# Fitting a minibinder to a GntR family regulator

A glutamate stands out on this target, a negative charge on a helix right beside a patch of leucines and isoleucines. The protein is a GntR family transcriptional regulator from Eubacteriales, possibly a single domain of it, and the binder has 94 residues. All structures and binding effects here come from a model, so experiments might tell a different story.

Target sequence: MFSIDFRNPKPIYEQLSDSIEKLAIKGILKPDEQLPSVRQLAMELSINPNTIQRAYTALESKGITYSVKGRGSFICPNCKDAINNRLENIKNEIQKLVYEARDIGATDDLISSWIK

Starting binder: SKKLKKLFLELLEILKNGEKDPDEEKFEEIKKKIYEELAKEKENGKLSLSKLIAYFILLNFGVDIFEFKKKNPNDIEKYKKLIKIFEKALKKIQ

Computed backbone of the complex, before any changes:
Amino acid sequence: MFSIDFRNPKPIYEQLSDSIEKLAIKGILKPDEQLPSVRQLAMELSINPNTIQRAYTALESKGITYSVKGRGSFICPNCKDAINNRLENIKNEIQKLVYEARDIGATDDLISSWIK
Amino acid sequence: SKKLKKLFLELLEILKNGEKDPDEEKFEEIKKKIYEELAKEKENGKLSLSKLIAYFILLNFGVDIFEFKKKNPNDIEKYKKLIKIFEKALKKIQ
């Protein structure tokens, strides 16, 4: 019986969604390609189907996949756009944190030292 | 698939040898080879999507084990347990 319930710091559904996302980013999973059914993947990984469904829901909320009722889940044609939108949001949050740090006295040199 | 199994066995050996001194260059090299082989076997139809995802999750688990060792160099017993879980998972995908 294959199990991916490793003593990994991330929840299993997040490991699964992150793995599928990386395959899409790398182009190994192509635009509009259909993911395995929840049942198929649950059998192959020996994971509760609800965990697979949670991973697929997370992928859809991130804009990596879309679902078609009665047909399953598919790789979004514009995954790169969804990733770029998330990077833009991350940039904005970093800028907010930098502003807050400056507001309480951090110098630009100190802030720059936090980034490798 | 036999080539994938061989590559994952090489990854396993790199992890085992990393108990004393993790070899980041060998780890990055084998990771790249596995990515390339996964893409090739998927493209030529030799690998189902379920198998592709399973192998890729195992690869990412291998990455997590390598990173665990770097962050927790003195927790040898947990490292060994993680490697054993990796090995069992690899046998099961076959």
């Amino acid at each position: 019986m294959f199990s991916i319930d490793f003593r990994n710091p991330k929840p299993i559904y997040e490991q699964l969604s992150d793995s599928i996302e990386k395959l899409a980013i790398k182009g190994i999973l192509k635009p509009d390609e259909q993911l395995p059914s929840v049942r198929q993947l649950a059998m192959e990984l020996s994971i509760n189907p609800n965990t697979i469904q949670r991973a697929y829901t997370a992928l859809e909320s991130k804009g990596i996949t879309y679902s078609v009722k009665g047909r399953g889940s598919f790789i979004c044609p514009n995954c790169k756009d969804a990733i770029n939108n998330r990077l833009e949001n991350i940039k904005n949050e970093i800028q907010k944190l930098v502003y807050e740090a400056r507001d309480i006295g951090a110098t630009d040199d100190l802030i720059s030292s936090w980034i490798k | 698939s036999k080539k994938l199994k061989k590559l994952f066995l090489e990854l396993l050996e790199i992890l085992k040898n990393g108990e004393k001194d993790p070899d980041e260059e060998k780890f990055e090299e084998i990771k790249k080879k596995i990515y390339e082989e996964l893409a090739k076997e998927k493209e030529n139809g030799k690998l189902s999507l379920s198998k592709l995802i399973a192998y890729f999750i195992l690869l990412n688990f291998g990455v997590d084990i390598f990173e665990f060792k770097k962050k927790n160099p003195n927790d040898i017993e947990k490292y060994k347990k993680l490697i054993k879980i990796f090995e069992k998972a690899l046998k099961k995908i076959q």

That glutamate is the target's E44. The binder lays helix 3 across the neighbouring patch, with helices 2 and 4 on the flanks. Mutations are always in the binder, and each variant is built on the working design, the best so far, and compared with it.

## Along helix 3

What does I57->F/D64->Y/K78->Q do to the starting design?

Predicted binding is about unchanged, so the starting design stays. In helix 3, F57 keeps the isoleucine's contacts with target L16 and L45 and trades I4 for Q15 and I47. Y64 hydrogen bonds to the target's F6 backbone, while Q78 has no steady partner. The pose also shifts and binder F61 leaves target F6, so gains and losses may cancel.

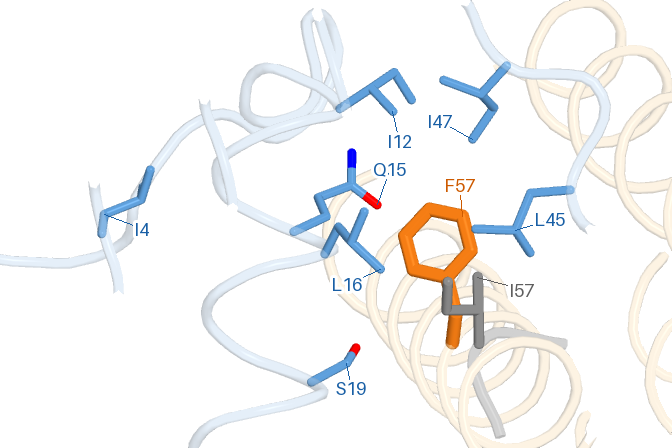
I57->F beside target Q15, L16, L45 and I47, with the old side chain gray, the new one orange and target residues blue. Dashes in these pictures mark polar contacts in a single prediction; only those that persist from model to model count as bonds in the text.

How does L49->V/D64->Q fare?

Predicted affinity rises, and this becomes the working design. The smaller V49 keeps target P36 and exchanges charged E33 for L29, a more natural partner for a hydrocarbon side chain. Binder L52 now reaches L29 too. Where D64 only grazes target N8, Q64 forms a hydrogen bond with it. Either mutation could be responsible.

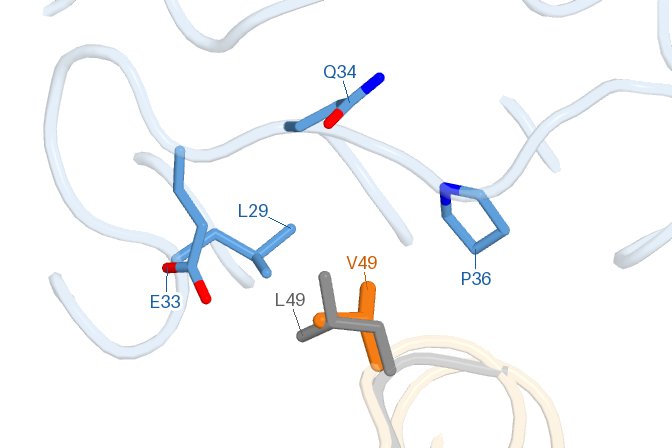
L49->V with target L29, E33 and P36.

What comes of A54->Y/K92->W?

The variant ranks lower and is dropped. Y54 extends from helix 3 to target F2 and L45, which alanine hardly reaches, but binder K51 loses its salt bridge to E44 and I57 loses L45. The ring may be crowding its neighbours. In helix 4, W92 gives up the lysine's contact with target M1.

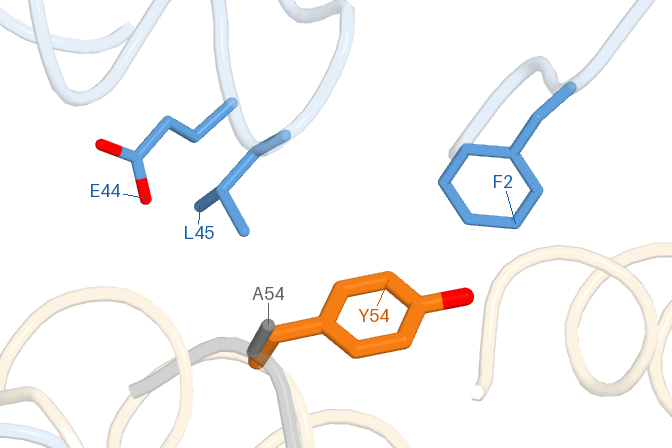
A54->Y with target F2, E44 and L45.

## Around target E33 and E44

What is the effect of K42->Y/S50->D/K92->Q?

Predicted binding is weaker, so none is kept. In helix 2, K42 forms a salt bridge with target E33 and a hydrogen bond to the I28 backbone. Tyrosine hydrogen bonds to E33 but supplies neither of the original interactions. D50 brings a negative charge close to target E44, which probably repels it. Q92 adds a hydrogen bond to the target's M1 backbone, without rescuing the set.

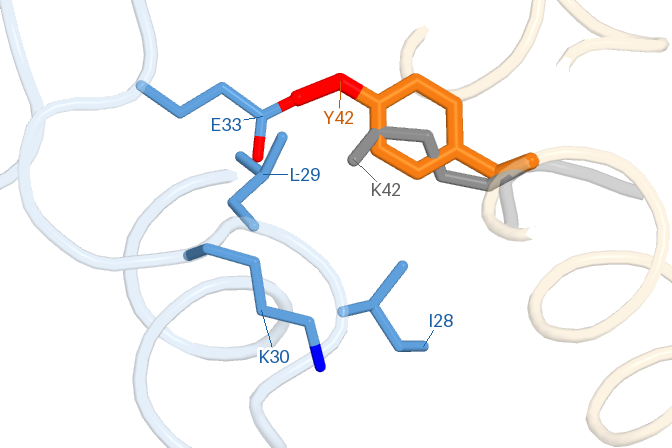
K42->Y with target I28, L29 and E33.

Where does A39->V/K51->N leave the design?

The pair is predicted to be damaging and is set aside. V39 rests against target I28 just as alanine does. The shorter, neutral N51 loses the lysine's salt bridge to target E44 and finds no replacement, which seems the likelier cost.

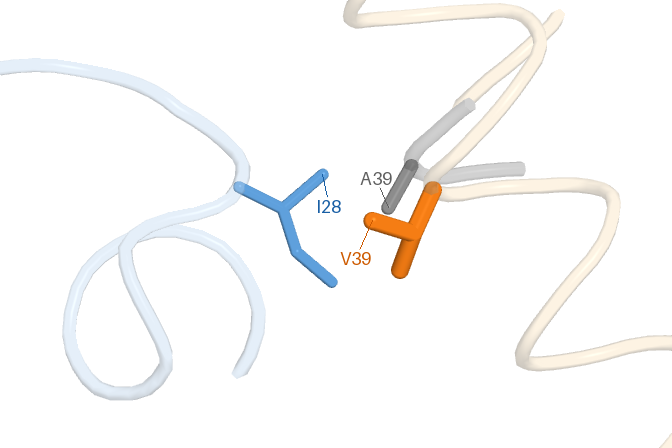
A39->V beside target I28.

What happens with F61->M/Q64->Y?

Both together are predicted to be tolerated, but the working design stands. Late in helix 3, M61 touches target I4 where phenylalanine touches F6. Y64 swaps the hydrogen bond with target N8 for one to the R7 backbone. These look like exchanges of similar worth.

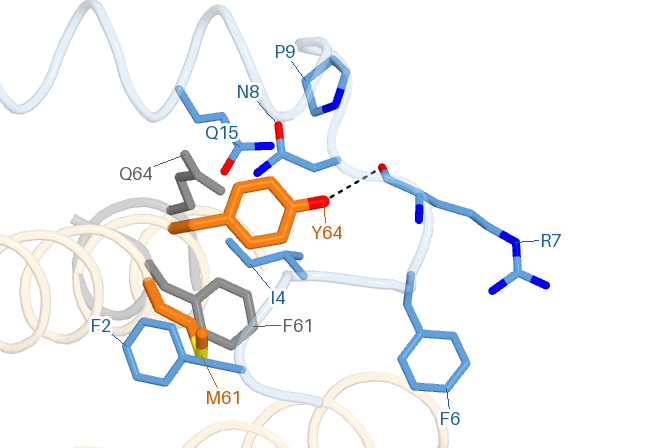
Q64->Y and F61->M with target I4, F6, R7 and N8.

And S50->K/I57->F?

Predicted binding is improved, and both mutations carry forward. Serine merely touches target E44, whereas K50 forms a salt bridge with it and lays its long chain along P36 and Q40. F57 retains target F2 and L45 and adds Q15, L16 and I47, a largely nonpolar surface suited to a broad ring. F57 also appears in the earlier variant that ranks level, so its own share is uncertain.

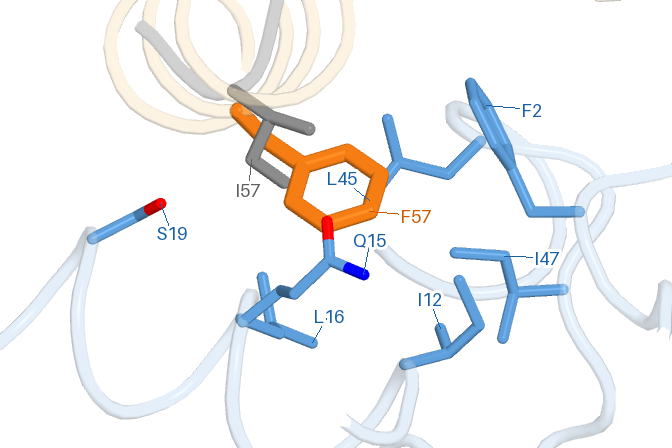
I57->F with target F2, Q15, L16, L45 and I47.

What follows from E43->M/K50->E/A54->I?

Predicted affinity falls, and the variant is discarded. E50 hydrogen bonds to target Q40 but faces E44 with a like charge, and binder K51 loses its bridge to E44 as well. M43 forfeits a salt bridge with target K30. I54 gains contact with target L41, E44 and L45, yet the lost charge pairs plausibly matter more.

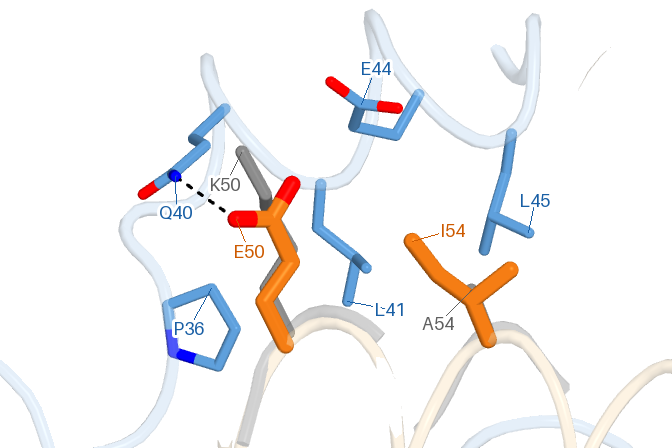
K50->E and A54->I with target P36, Q40, L41, E44 and L45.

## The target's L23 and I28, and the binder's flanks

How does K31->A/F56->Y/K92->S compare?

It ranks about level and is not adopted. In helix 3, Y56 covers target S19, K22 and L23 as phenylalanine does. S92 hydrogen bonds to the backbone of target M43 and E44, which lysine only brushes, though with no evident net benefit. Position 31 has no steady target contact in either form.

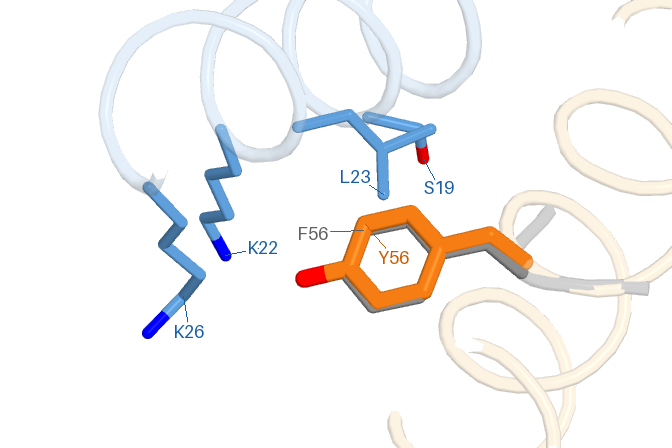
F56->Y with target S19, K22 and L23.

What does Y35->Q/K42->M bring?

Predicted binding is reduced, so Y35 and K42 stay. Q35 loses the ring's contact with target I28. Methionine, about as long as lysine but uncharged, still touches I28 while losing the backbone hydrogen bond and the bridge to target E33. Binder A39 also leaves I28, suggesting that helix 2 loosens.

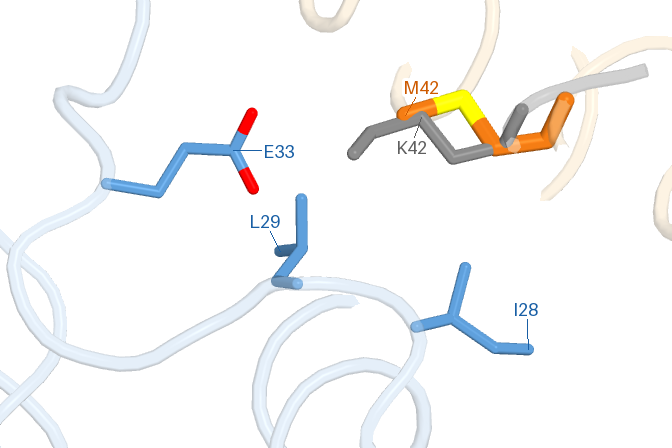
K42->M with target I28, L29 and E33.

What about E41->K/K88->R?

Predicted binding is essentially unchanged, and the working design remains. Neither position, in helices 2 and 4, holds a steady target contact before or after, which probably explains why even a charge reversal passes unnoticed.

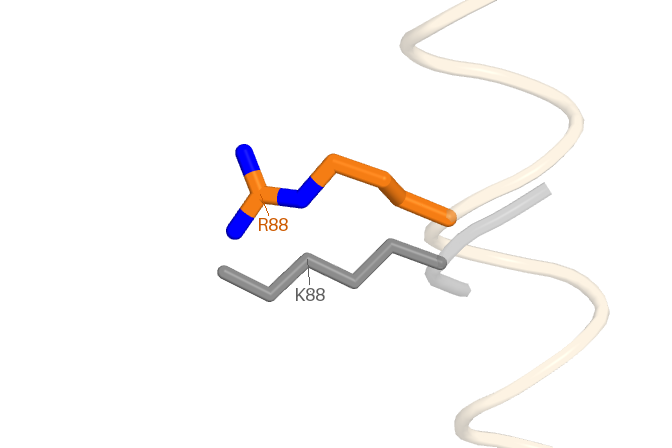
K88->R, with no target residue near enough to be drawn.

What results from L52->F/A54->H?

The variant ranks far lower and is rejected. In the working design, L52 nestles among target L23, I28 and L29, and A54 lightly touches E44 and L45. The model cannot place the mutant with confidence, so its contacts are unknown. Crowding by the larger side chains is only a guess.

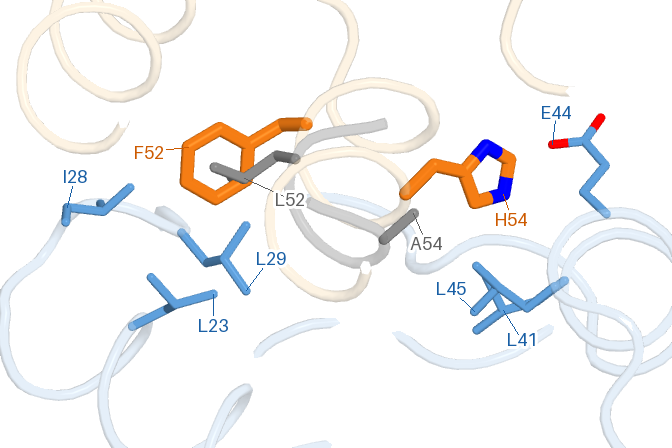
L52->F and A54->H with target L23, I28, L29, E44 and L45.

How does K42->E/K51->R turn out?

Predicted affinity falls sharply, and neither is kept. R51 preserves the salt bridge to target E44, so suspicion falls on position 42. Glutamate there can neither pair with target E33 nor donate a hydrogen bond to the I28 backbone. Binder Y35 and A39 lose I28 too.

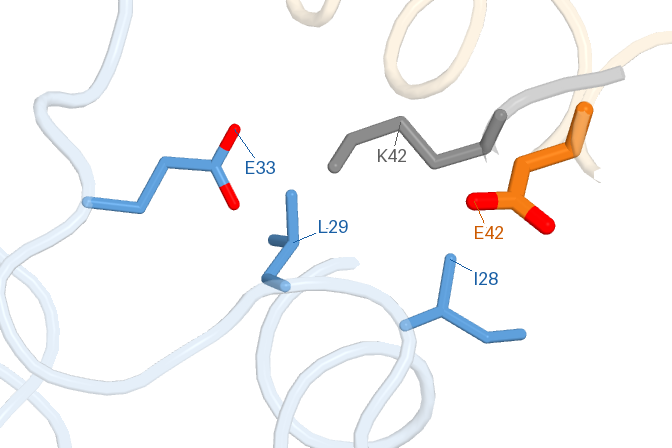
K42->E with target I28, L29 and E33.

## The middle of helix 3

What is the outcome of L52->K/F57->Y?

This pair is predicted to be severely damaging and is dropped. Y57 keeps the phenylalanine's partners. K52 hydrogen bonds to the target's I28 backbone but abandons the leucine's fit against L23, I28 and L29, and binder K42 loses its bridge to E33. A charge in this oily spot is the likely problem, though the new hydroxyl could contribute.

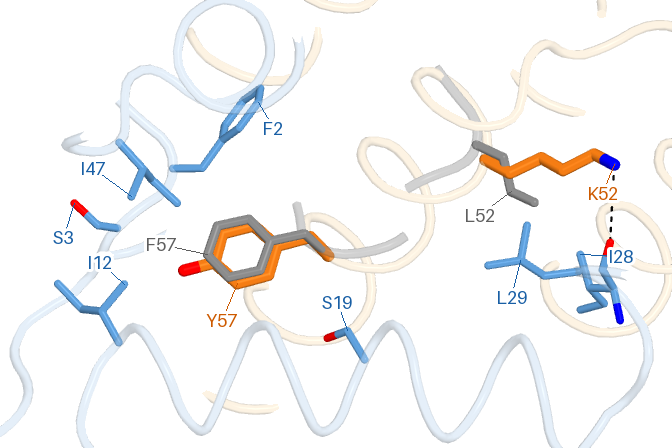
F57->Y and L52->K with target F2, I12, I28, L29 and I47.

What does K42->Y/I53->V do?

Predicted binding is much weaker, and the variant is discarded. No reliable pose emerges to explain it. The mutations remove the charge that pairs with target E33 and shorten the isoleucine that lies against target I20, P36 and L41. Valine may underfill that hollow, but its effect cannot be separated from the tyrosine's.

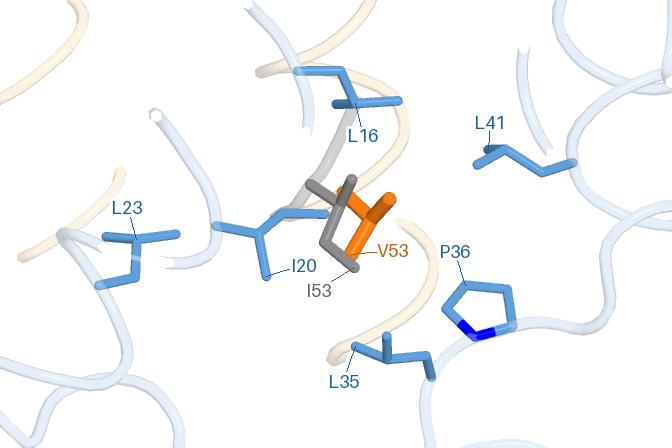
I53->V with target I20, P36 and L41.

How does the design respond to F56->I/L58->P?

It ranks lower, so both are left behind. I56 keeps target S19 and L23 but loses the ring's reach to K22. L58 only skims target F2, so little contact is lost there, but proline lacks a backbone NH and may distort helix 3.

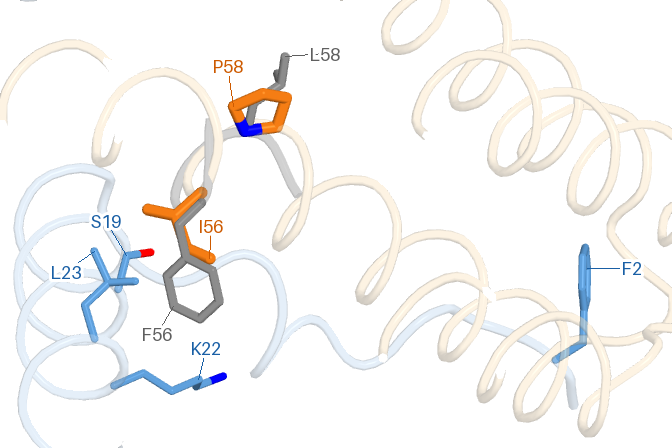
F56->I and L58->P with target F2, S19, K22 and L23.

What comes of F8->L/F56->Y/K92->S?

The combination is predicted to be advantageous and becomes the working design. Y56 again covers target S19, K22 and L23, and S92 again bonds to the M43 and E44 backbone. Elsewhere, binder L58 gains target L45 and Q64 gains Q15. The same Y56 and S92 rank level when combined with K31->A, which hints at a role for F8->L. Yet position 8, in helix 1, has no steady target contact, so any effect is presumably indirect.

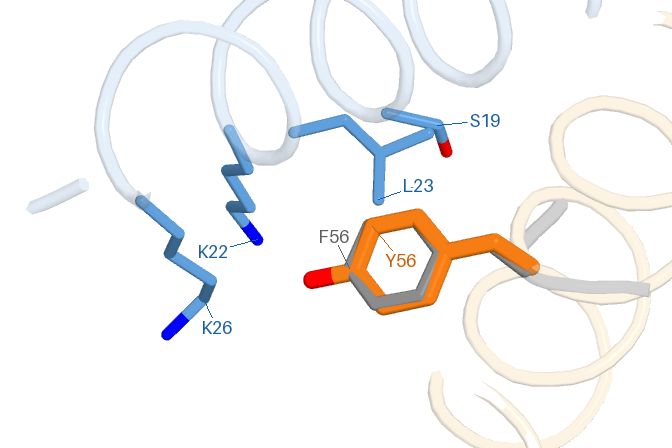
F56->Y with target S19, K22 and L23.

## What this target wants

The best design overall carries F8->L/L49->V/S50->K/F56->Y/I57->F/D64->Q/K92->S. It ranks far higher than the start, and its interface is predicted with confidence.

Final binder: SKKLKKLLLELLEILKNGEKDPDEEKFEEIKKKIYEELAKEKENGKLSVKKLIAYYFLLNFGVQIFEFKKKNPNDIEKYKKLIKIFEKALKSIQ

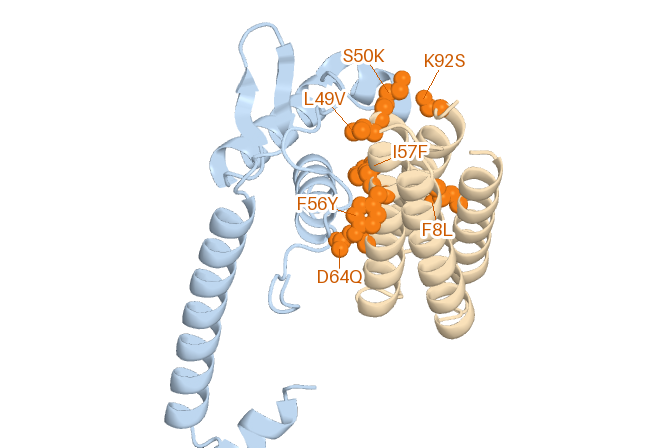
The whole final complex, with the target pale blue, the binder pale orange and side chains that differ from the start as orange spheres.

The predictions favor a nonpolar face on binder helix 3: V49 against target L29, L52 among L23, I28 and L29, I53 against I20, P36 and L41, and F57 over L16, L45 and I47. Rings suit binder position 56, across target S19, K22 and L23, and position 35, beside I28.

Around that core they favor positive charge, with binder K42 facing target E33, and K50 and K51 facing E44. Polar groups complete the edges, as binder N60 hydrogen bonds to target S19, Q64 to the K10 backbone, and S92 to the M43 and E44 backbone.

Because mutations come in groups, the cautions are inferences. The predictions argue against replacing binder K42, putting an acid at 50, removing the charge at 51, enlarging A54, making 52 charged or bulkier, shortening I53, or placing proline within helix 3.